Engineer: The target is an RTX toxin-activating lysine-acyltransferase from Rhizobiaceae: MTTSDDPRTGNIFEALGMIIAVAMDSHYSDWSISEVERHIVPALKSGQCKIYGNDDLGPTAFVTWAFLDDECHEAMLSHGRNPPADRWAAGKHLWVMDIVAPYGDAPRIVRDLQRNLFPNMHGHSIRRDPEGRVVRIAKWRNALAGRAS

The starting design is a 74-residue minibinder: MNKFEGIALFEEIIREIEEAGNEGEEFIYINELDDVVRAHVYEEDGKEMALRAIFAENPETDEEKASITIEQLN

The two are predicted to dock like this:
């Protein structure tokens, strides 16, 4: 094997291209290259992303996540502050960082996360406007215990 | 309704709830029927309320249908 044939390097660039194609059709279409570096590249480098697609359209959605340590988790809850790039896999607190599904695939992604990727885990997700301001933080649970009817 | 319509209606009702001054908390879960549920839990006149968007798979077409409910929890 040689370094020129490293499939991870090729896969990362292909994955980035697919993510950008999806983002171009979303409210993230105005992301600068620096915003891609802050929001996407850490997820790609840590392997904490998934790209969805179909035969007709190619890539149609993606999700990124992080496992934050206590400090970064509290910063997210209090101020919506993303962890440093090298701390996306540093702890136990699951955060779904971006779900970008401009063609309506968000419920499919949620099922995949809760059934397959992170079964029986509690977590959080964050949604931001184009300026990066927090719109909503949601708690991810298996059920709304005692309240689901 | 389709899932796009369901998401839009859910968000519109949340805006109306918040404009009325009622704060809420959001949850995402899968219910006992394996539907994805987005729930907005808020207080209104001392009552605990849940606005739910429920996304159910159509097993024959793989299309998702959405329904919106509001329920008093207490």
């Amino acid at each position: 094997m040689t370094t020129s044939d490293d499939p991870r390097t090729g896969n990362i660039f292909e994955a980035l291209g697919m993510i950008i194609a999806v983002a171009m059709d979303s409210h993230y279409s105005d992301w600068s290259i620096s915003e891609v570096e802050r929001h996407i590249v850490p997820a790609l480098k840590s392997g904490q992303c998934k790209i969805y697609g179909n035969d007709d359209l190619g890539p149609t959605a993606f999700v990124t996540w992080a496992f934050l340590d206590d400090e970064c988790h509290e910063a997210m809850l209090s101020h919506g502050r993303n962890p440093p790039a090298d701390r996306w896999a540093a702890g136990k607190h699951l955060w779904v960082m971006d779900i970008v599904a401009p063609y309506g695939d968000a419920p499919r992604i949620v099922r995949d996360l809760q059934r397959n990727l992170f079964p029986n885990m509690h977590g959080h997700s964050i949604r931001r406007d184009p300026e990066g301001r927090v719109v909503r933080i949601a708690k991810w649970r298996n059920a709304l215990a005692g309240r689901a009817s | 309704m389709n899932k796009f319509e369901g998401i839009a209606l859910f968000e519109e009702i949340i805006r109306e709830i918040e404009e009325a001054g009622n704060e809420g908390e959001e949850f995402i879960y899968i219910n006992e029927l394996d539907d994805v549920v987005r729930a907005h839990v808020y207080e209104e006149d001392g009552k605990e309320m849940a606005l739910r968007a429920i996304f159910a798979e159509n097993p024959e077409t793989d299309e998702e249908k959405a329904s919106i409910t509001i329920e008093q929890l207490n």

How does it sit?

Analyst: Every structure and outcome here is a computed prediction, with no binding measured. Residues numbered above 100 are the target's; the others we discuss are the binder's.

The binder's first strand pairs with a target strand, through backbone hydrogen bonds from Glu26 and Ile28 to Lys139 and Arg141. Its sheet also rests against the target helix bearing Pro107, Val110, Arg111, Gln114 and Arg115. Its first helix meets the loop at Tyr103 and Gly104 and forms salt bridges with Arg127 and Arg136.

Engineer: Take that as the parent sequence. Ile28 lies against Ala138 and Trp140. In the third strand, Arg52 grazes Ala148, while Phe55 touches Pro107 and has a backbone hydrogen bond to Arg111. Would Ile28 to Leu, Arg52 to Glu and Phe55 to Asp together help or hurt?

Analyst: Hurt badly, by the prediction, and the binder can no longer be placed reliably. Putting a charge against Pro107 may be costly, but the three changes aren't separated.

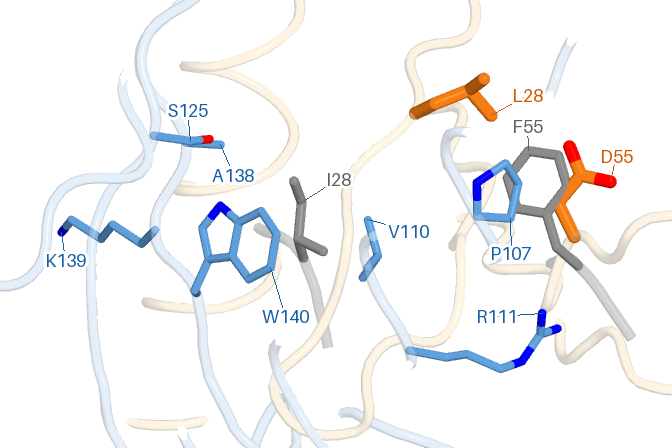
Ile28 to Leu and Phe55 to Asp, laid onto the parent's pose near Pro107, Arg111 and Trp140, with old side chains gray, new ones orange and target residues blue. These views use one predicted model apiece and draw its polar contacts as dashes; only those that persist from model to model count as bonds in the text.

Engineer: Phe4 rests on Tyr103 and Gly104, and third-strand Glu48 has no steady partner. Do Phe4 to Trp, Ile28 to Arg and Glu48 to Asp make a weaker binder?

Analyst: Yes, it is predicted to be far weaker, with no dependable binding mode. Arginine may suit the surface at Ala138 and Trp140 poorly, though the other changes could contribute.

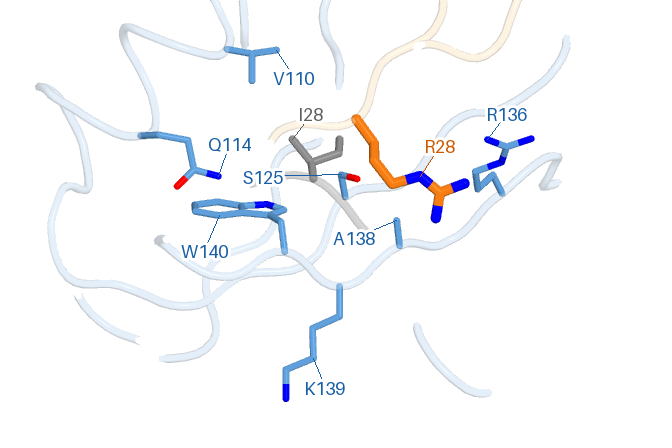
Ile28 to Arg, near Val110, Ala138 and Trp140.

Engineer: I'm deciding whether to order Ile28 to Lys alone, at that same spot. Does it bind better or worse than the parent sequence?

Analyst: Worse; predicted binding drops and the placement is uncertain. A charged tip is probably unwelcome where isoleucine covers nonpolar surface.

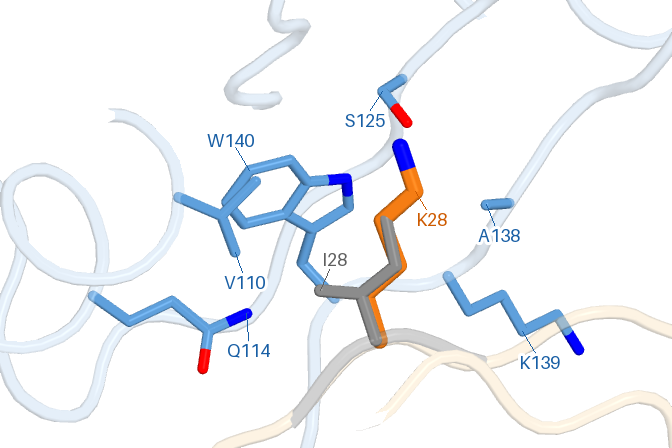
Ile28 to Lys, near Gln114, Ala138 and Trp140.

Engineer: Val36, in the second strand, sits against Val110 and Arg111. Would Val36 to Gln help or hurt?

Analyst: It is expected to hurt. The new contacts can't be trusted, but a longer, polar side chain plausibly fits badly against the target helix.

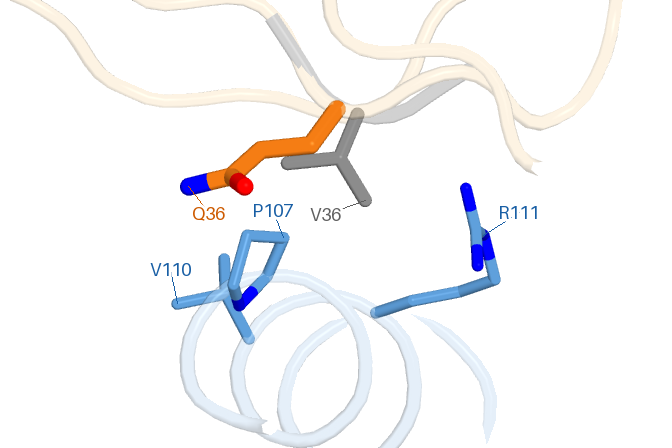
Val36 to Gln, beside Pro107, Val110 and Arg111.

Engineer: Nearby, Asp34 forms a salt bridge with Arg115. Does Asp34 to Ile weaken binding?

Analyst: Yes, modelled binding is much weaker, and no clear arrangement emerges. Isoleucine cannot pair with arginine, which suggests the acid matters here.

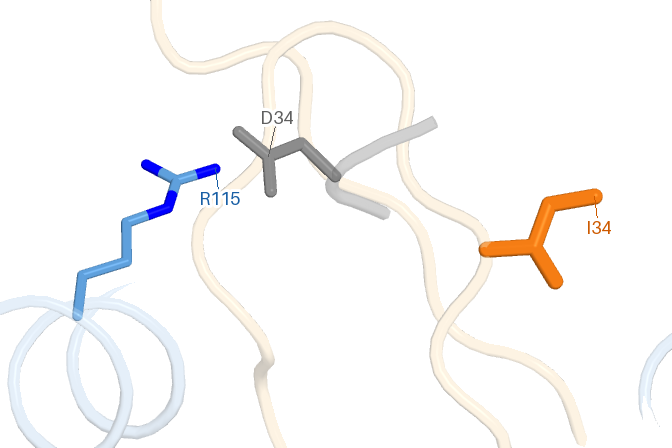
Asp34 to Ile, laid onto the parent's pose beside Arg115.

Engineer: In the first strand, Phe27 touches Lys139, and Ile30 lies along Arg111, Gln114 and Arg115. Is a variant with Phe27 to Gln, Ile28 to Val and Ile30 to Gln better or worse?

Analyst: Worse; computed binding drops, leaving the pose in doubt. All three reduce the strand's nonpolar surface, a likely cause that I can't assign to any one.

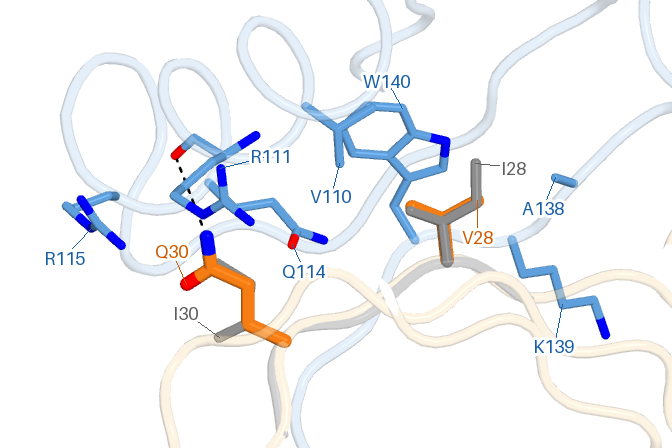
Ile28 to Val and Ile30 to Gln, near Arg111, Gln114, Arg115 and Trp140.

Engineer: Would an acid facing Ala138 and Trp140, Ile28 to Asp, help or hurt?

Analyst: Hurt, the prediction says, again without a reliable placement. Since either charge does worse, the site seems to prefer a hydrophobic residue. The starting design remains the parent sequence.

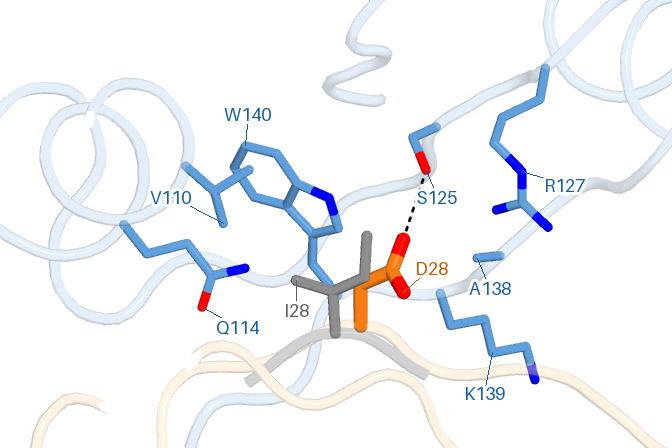
Ile28 to Asp, near Arg127, Ala138 and Trp140.

Engineer: Glu64, in the fourth strand, touches Pro107 and pairs with Arg111. Does Glu64 to Ile make a weaker binder?

Analyst: It is predicted to be stronger, in fact, and becomes the parent sequence. Ile64 lies against Pro107 and Arg108, while Asp34 picks up Arg111 and Glu57 pairs with Arg108. The hydrogen bonds from Lys3 to Gly104 and Phe55 to Arg111 go. Nonpolar contact probably pays because other acids can serve the arginines.

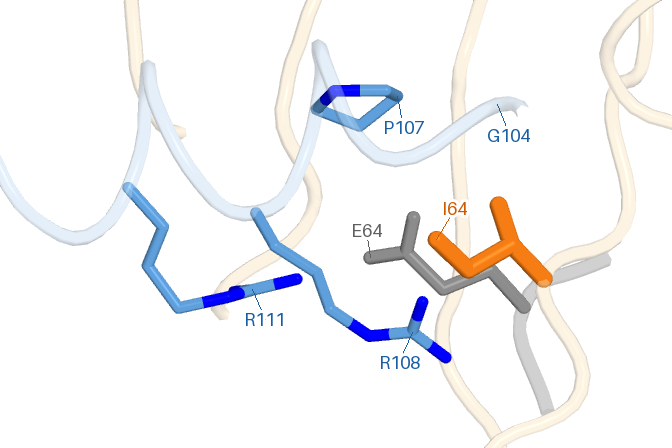
Glu64 to Ile, beside Pro107, Arg108 and Arg111.

Engineer: Lys3, in the first helix, now just rests against Gly104. If I order Lys3 to Val, should I expect better or worse?

Analyst: Far better; predicted binding improves sharply. Val3 touches both Gly104 and Pro107, and Phe4 gains Pro102. A compact nonpolar group likely suits this patch, and shedding a positive charge may help near so many arginines. This change joins the parent sequence.

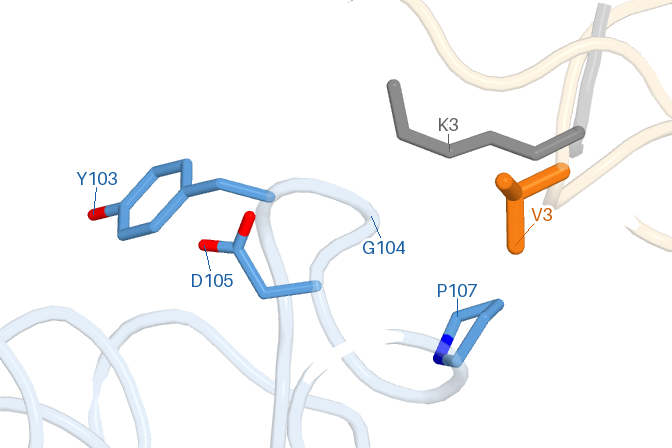
Lys3 to Val, beside Tyr103, Gly104 and Pro107.

Engineer: Further along that helix, Glu11 pairs with Arg127. Would Glu11 to Trp help or hurt?

Analyst: Neither, really, as modelled. Trp11 lies against Arg127, which also loses a salt bridge with Glu26 and an unfavorable approach by Arg38. These effects may cancel. Glu11 stays.

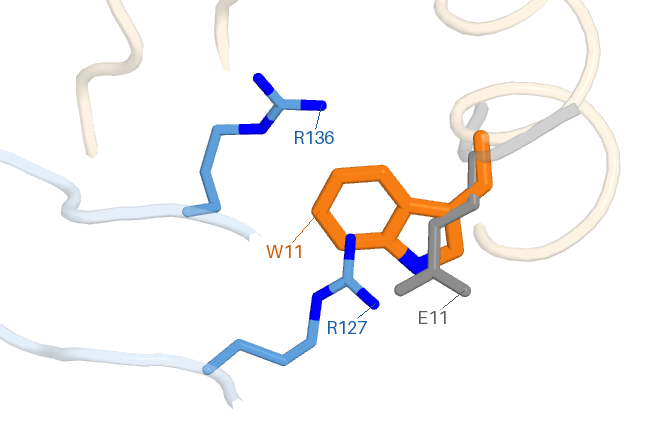
Glu11 to Trp, with Arg127 and Arg136.

Engineer: Glu18, on the same helix, pairs with Arg136. Does Glu18 to Ala weaken the binder?

Analyst: Not weaker, just equivalent in the prediction. Ala18 has no lasting contact, but Glu11 takes up Arg136, which may compensate. The change isn't kept.

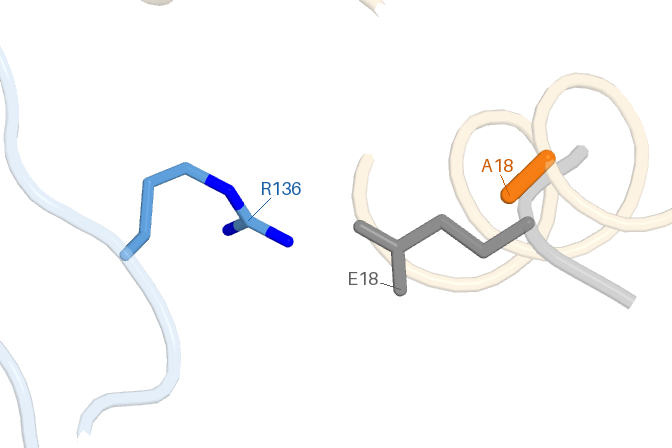
Glu18 to Ala, with Arg136.

Engineer: Phe4 covers Pro102 through Gly104, Ile14 in the helix grazes Arg136, and Asp34 pairs with Arg111 and Arg115. Is combining Phe4 to Tyr, Ile14 to Lys and Asp34 to Glu better or worse?

Analyst: Worse; expected binding drops. Tyr4 adds hydrogen bonds to the loop's backbone, Glu34 keeps both salt bridges, and Lys14 still only brushes Arg136. Glu26 loses Arg127, but the contacts don't clearly explain the decline.

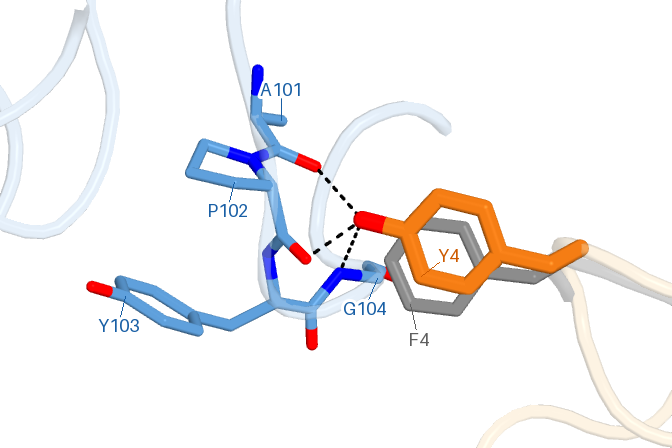
Phe4 to Tyr, beside Ala101, Pro102, Tyr103 and Gly104.

Engineer: First-strand Glu25 pairs with Lys139, third-strand Glu57 pairs with Arg108, and Ile30 lies along the target helix. Would Glu25 to Trp, Ile30 to Tyr and Glu57 to Tyr help or hurt?

Analyst: Hurt greatly, in the prediction. The binder shifts, both salt bridges vanish, and Tyr30 trades Arg111 for Leu144. Ile28 also loses its backbone hydrogen bond to Gln114. Added bulk and lost negative charge could both be responsible.

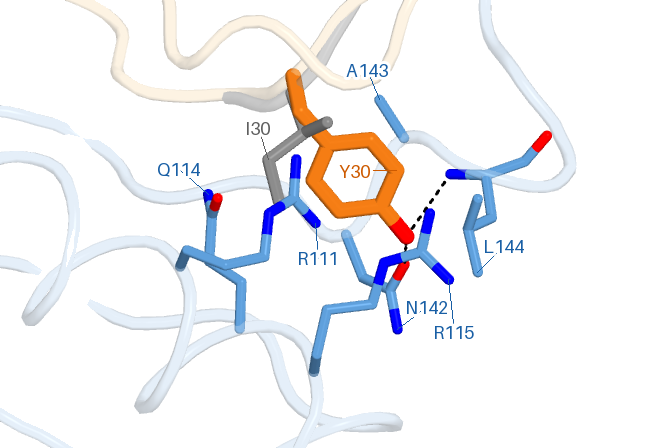
Ile30 to Tyr, near Arg111, Gln114, Arg115 and Leu144.

Engineer: Does shortening the acid at Lys139, Glu25 to Asp, make a weaker binder?

Analyst: No, computed binding is equivalent. Asp25 hardly reaches Lys139, so that salt bridge appears to contribute little. The parent sequence is unchanged.

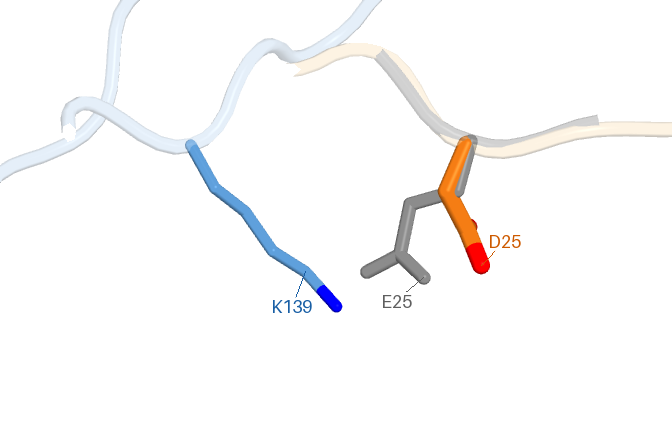
Glu25 to Asp, with Lys139.

Engineer: Val36 now touches Pro107, Val110 and Arg111. I'm considering ordering Val36 to Ala. Better or worse?

Analyst: Neither; predicted binding is about the same. Ala36 keeps Pro107 and Val110, while Ile28 and Ile30 close in on Val110. Neighbors seem able to cover for a smaller nonpolar residue, whereas glutamine brings length and polarity. Val36 stays.

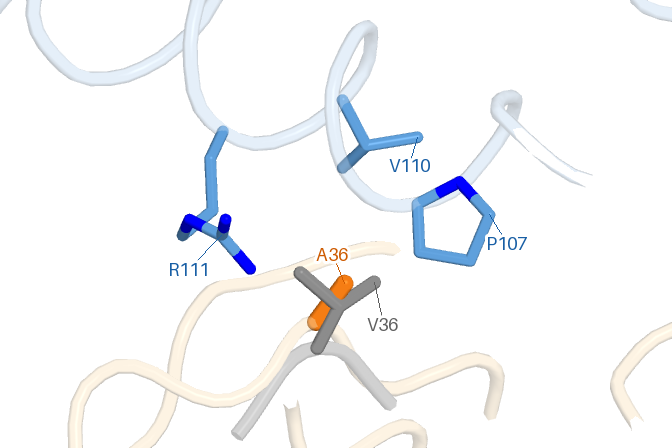
Val36 to Ala, beside Pro107, Val110 and Arg111.

Engineer: Glu26 pairs with Arg127 and Arg136, Ile28 touches Ala138 and Trp140, and Asp34 holds Arg111 and Arg115. Would Glu26 to Asp, Ile28 to Leu and Asp34 to Glu help or hurt?

Analyst: Neither, by the prediction, so none is carried forward. Asp26 keeps Arg136 but loses Arg127, Leu28 touches Val110 and Trp140, and Glu34 holds both arginines. Preserved chemistry and strand pairing probably explain the tolerance. This hints that Leu28 and Glu34 are not the main trouble in their earlier variants, although the surrounding sequences differ.

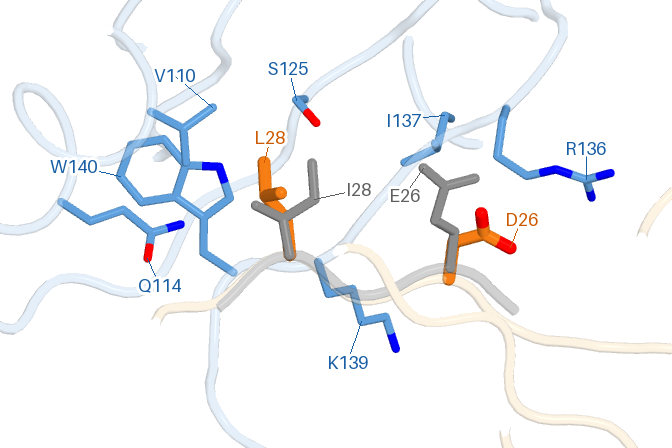
Ile28 to Leu and Glu26 to Asp, near Val110, Arg136, Lys139 and Trp140.

Engineer: Ile30 touches Arg111, Gln114 and Arg115, second-strand His40 grazes Arg136, and fourth-strand Asp62 has a backbone hydrogen bond to Arg108. Do Ile30 to Leu, His40 to Phe and Asp62 to Gly weaken binding?

Analyst: No, predicted binding is stronger, and all three are kept. Leu30 and Gly62 preserve those contacts, while Phe40 settles against Arg136. Glu11 replaces Glu18 as a partner of Arg136, Arg38 comes near that like charge, and Glu26 loses Arg127. The aromatic contact may supply the gain, but no variant isolates it.

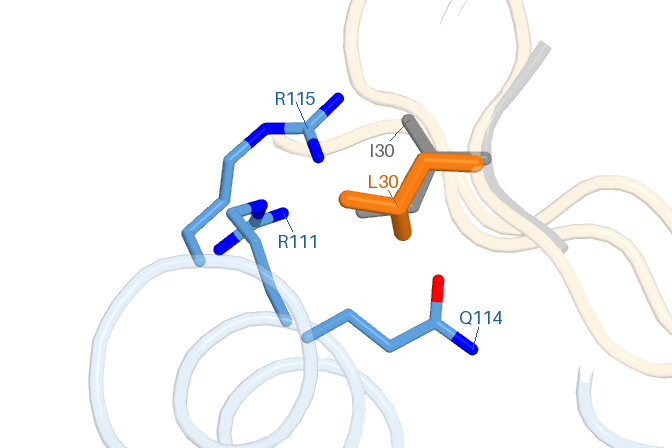
Ile30 to Leu, beside Arg111, Gln114 and Arg115.

Engineer: Which design ranks best overall?

Analyst: The one carrying Lys3 to Val, Ile30 to Leu, His40 to Phe, Asp62 to Gly and Glu64 to Ile: MNVFEGIALFEEIIREIEEAGNEGEEFIYLNELDDVVRAFVYEEDGKEMALRAIFAENPETGEIKASITIEQLN

Its predicted binding is far better than the starting design's, and its interface is modelled with confidence.

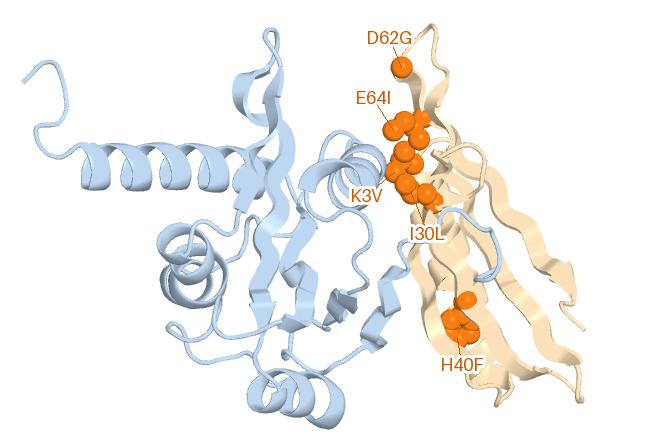
The final complex, with the target pale blue, the binder pale orange and side chains that differ from the start as orange spheres.

Engineer: So what does this target want from a binder?

Analyst: The predictions favor a strand paired with Lys139 and Arg141 through binder positions 26 and 28, supported by aliphatic side chains: isoleucine or leucine at 28 and 30, and valine or alanine at 36. Around Pro107 and the neighboring loop, they favor branched nonpolar residues at 3 and 64, the clearest individual gains, alongside the phenylalanines retained at 4 and 55.

The target face is rich in arginine, but its salt bridges appear unequal. An acid at 34, facing Arg115, looks important, whereas the bridges from 11, 18 and 25 can each be given up with little predicted effect. Phenylalanine at 40 is promising, though supported only in combination.

The predictions argue against either charge at 28, a longer polar residue at 36 and a hydrophobic replacement at 34. Less certainly, since these come from combined changes, they disfavor an acid at 55, making the first strand more polar, and crowding the sheet with large aromatics at 25, 30 and 57.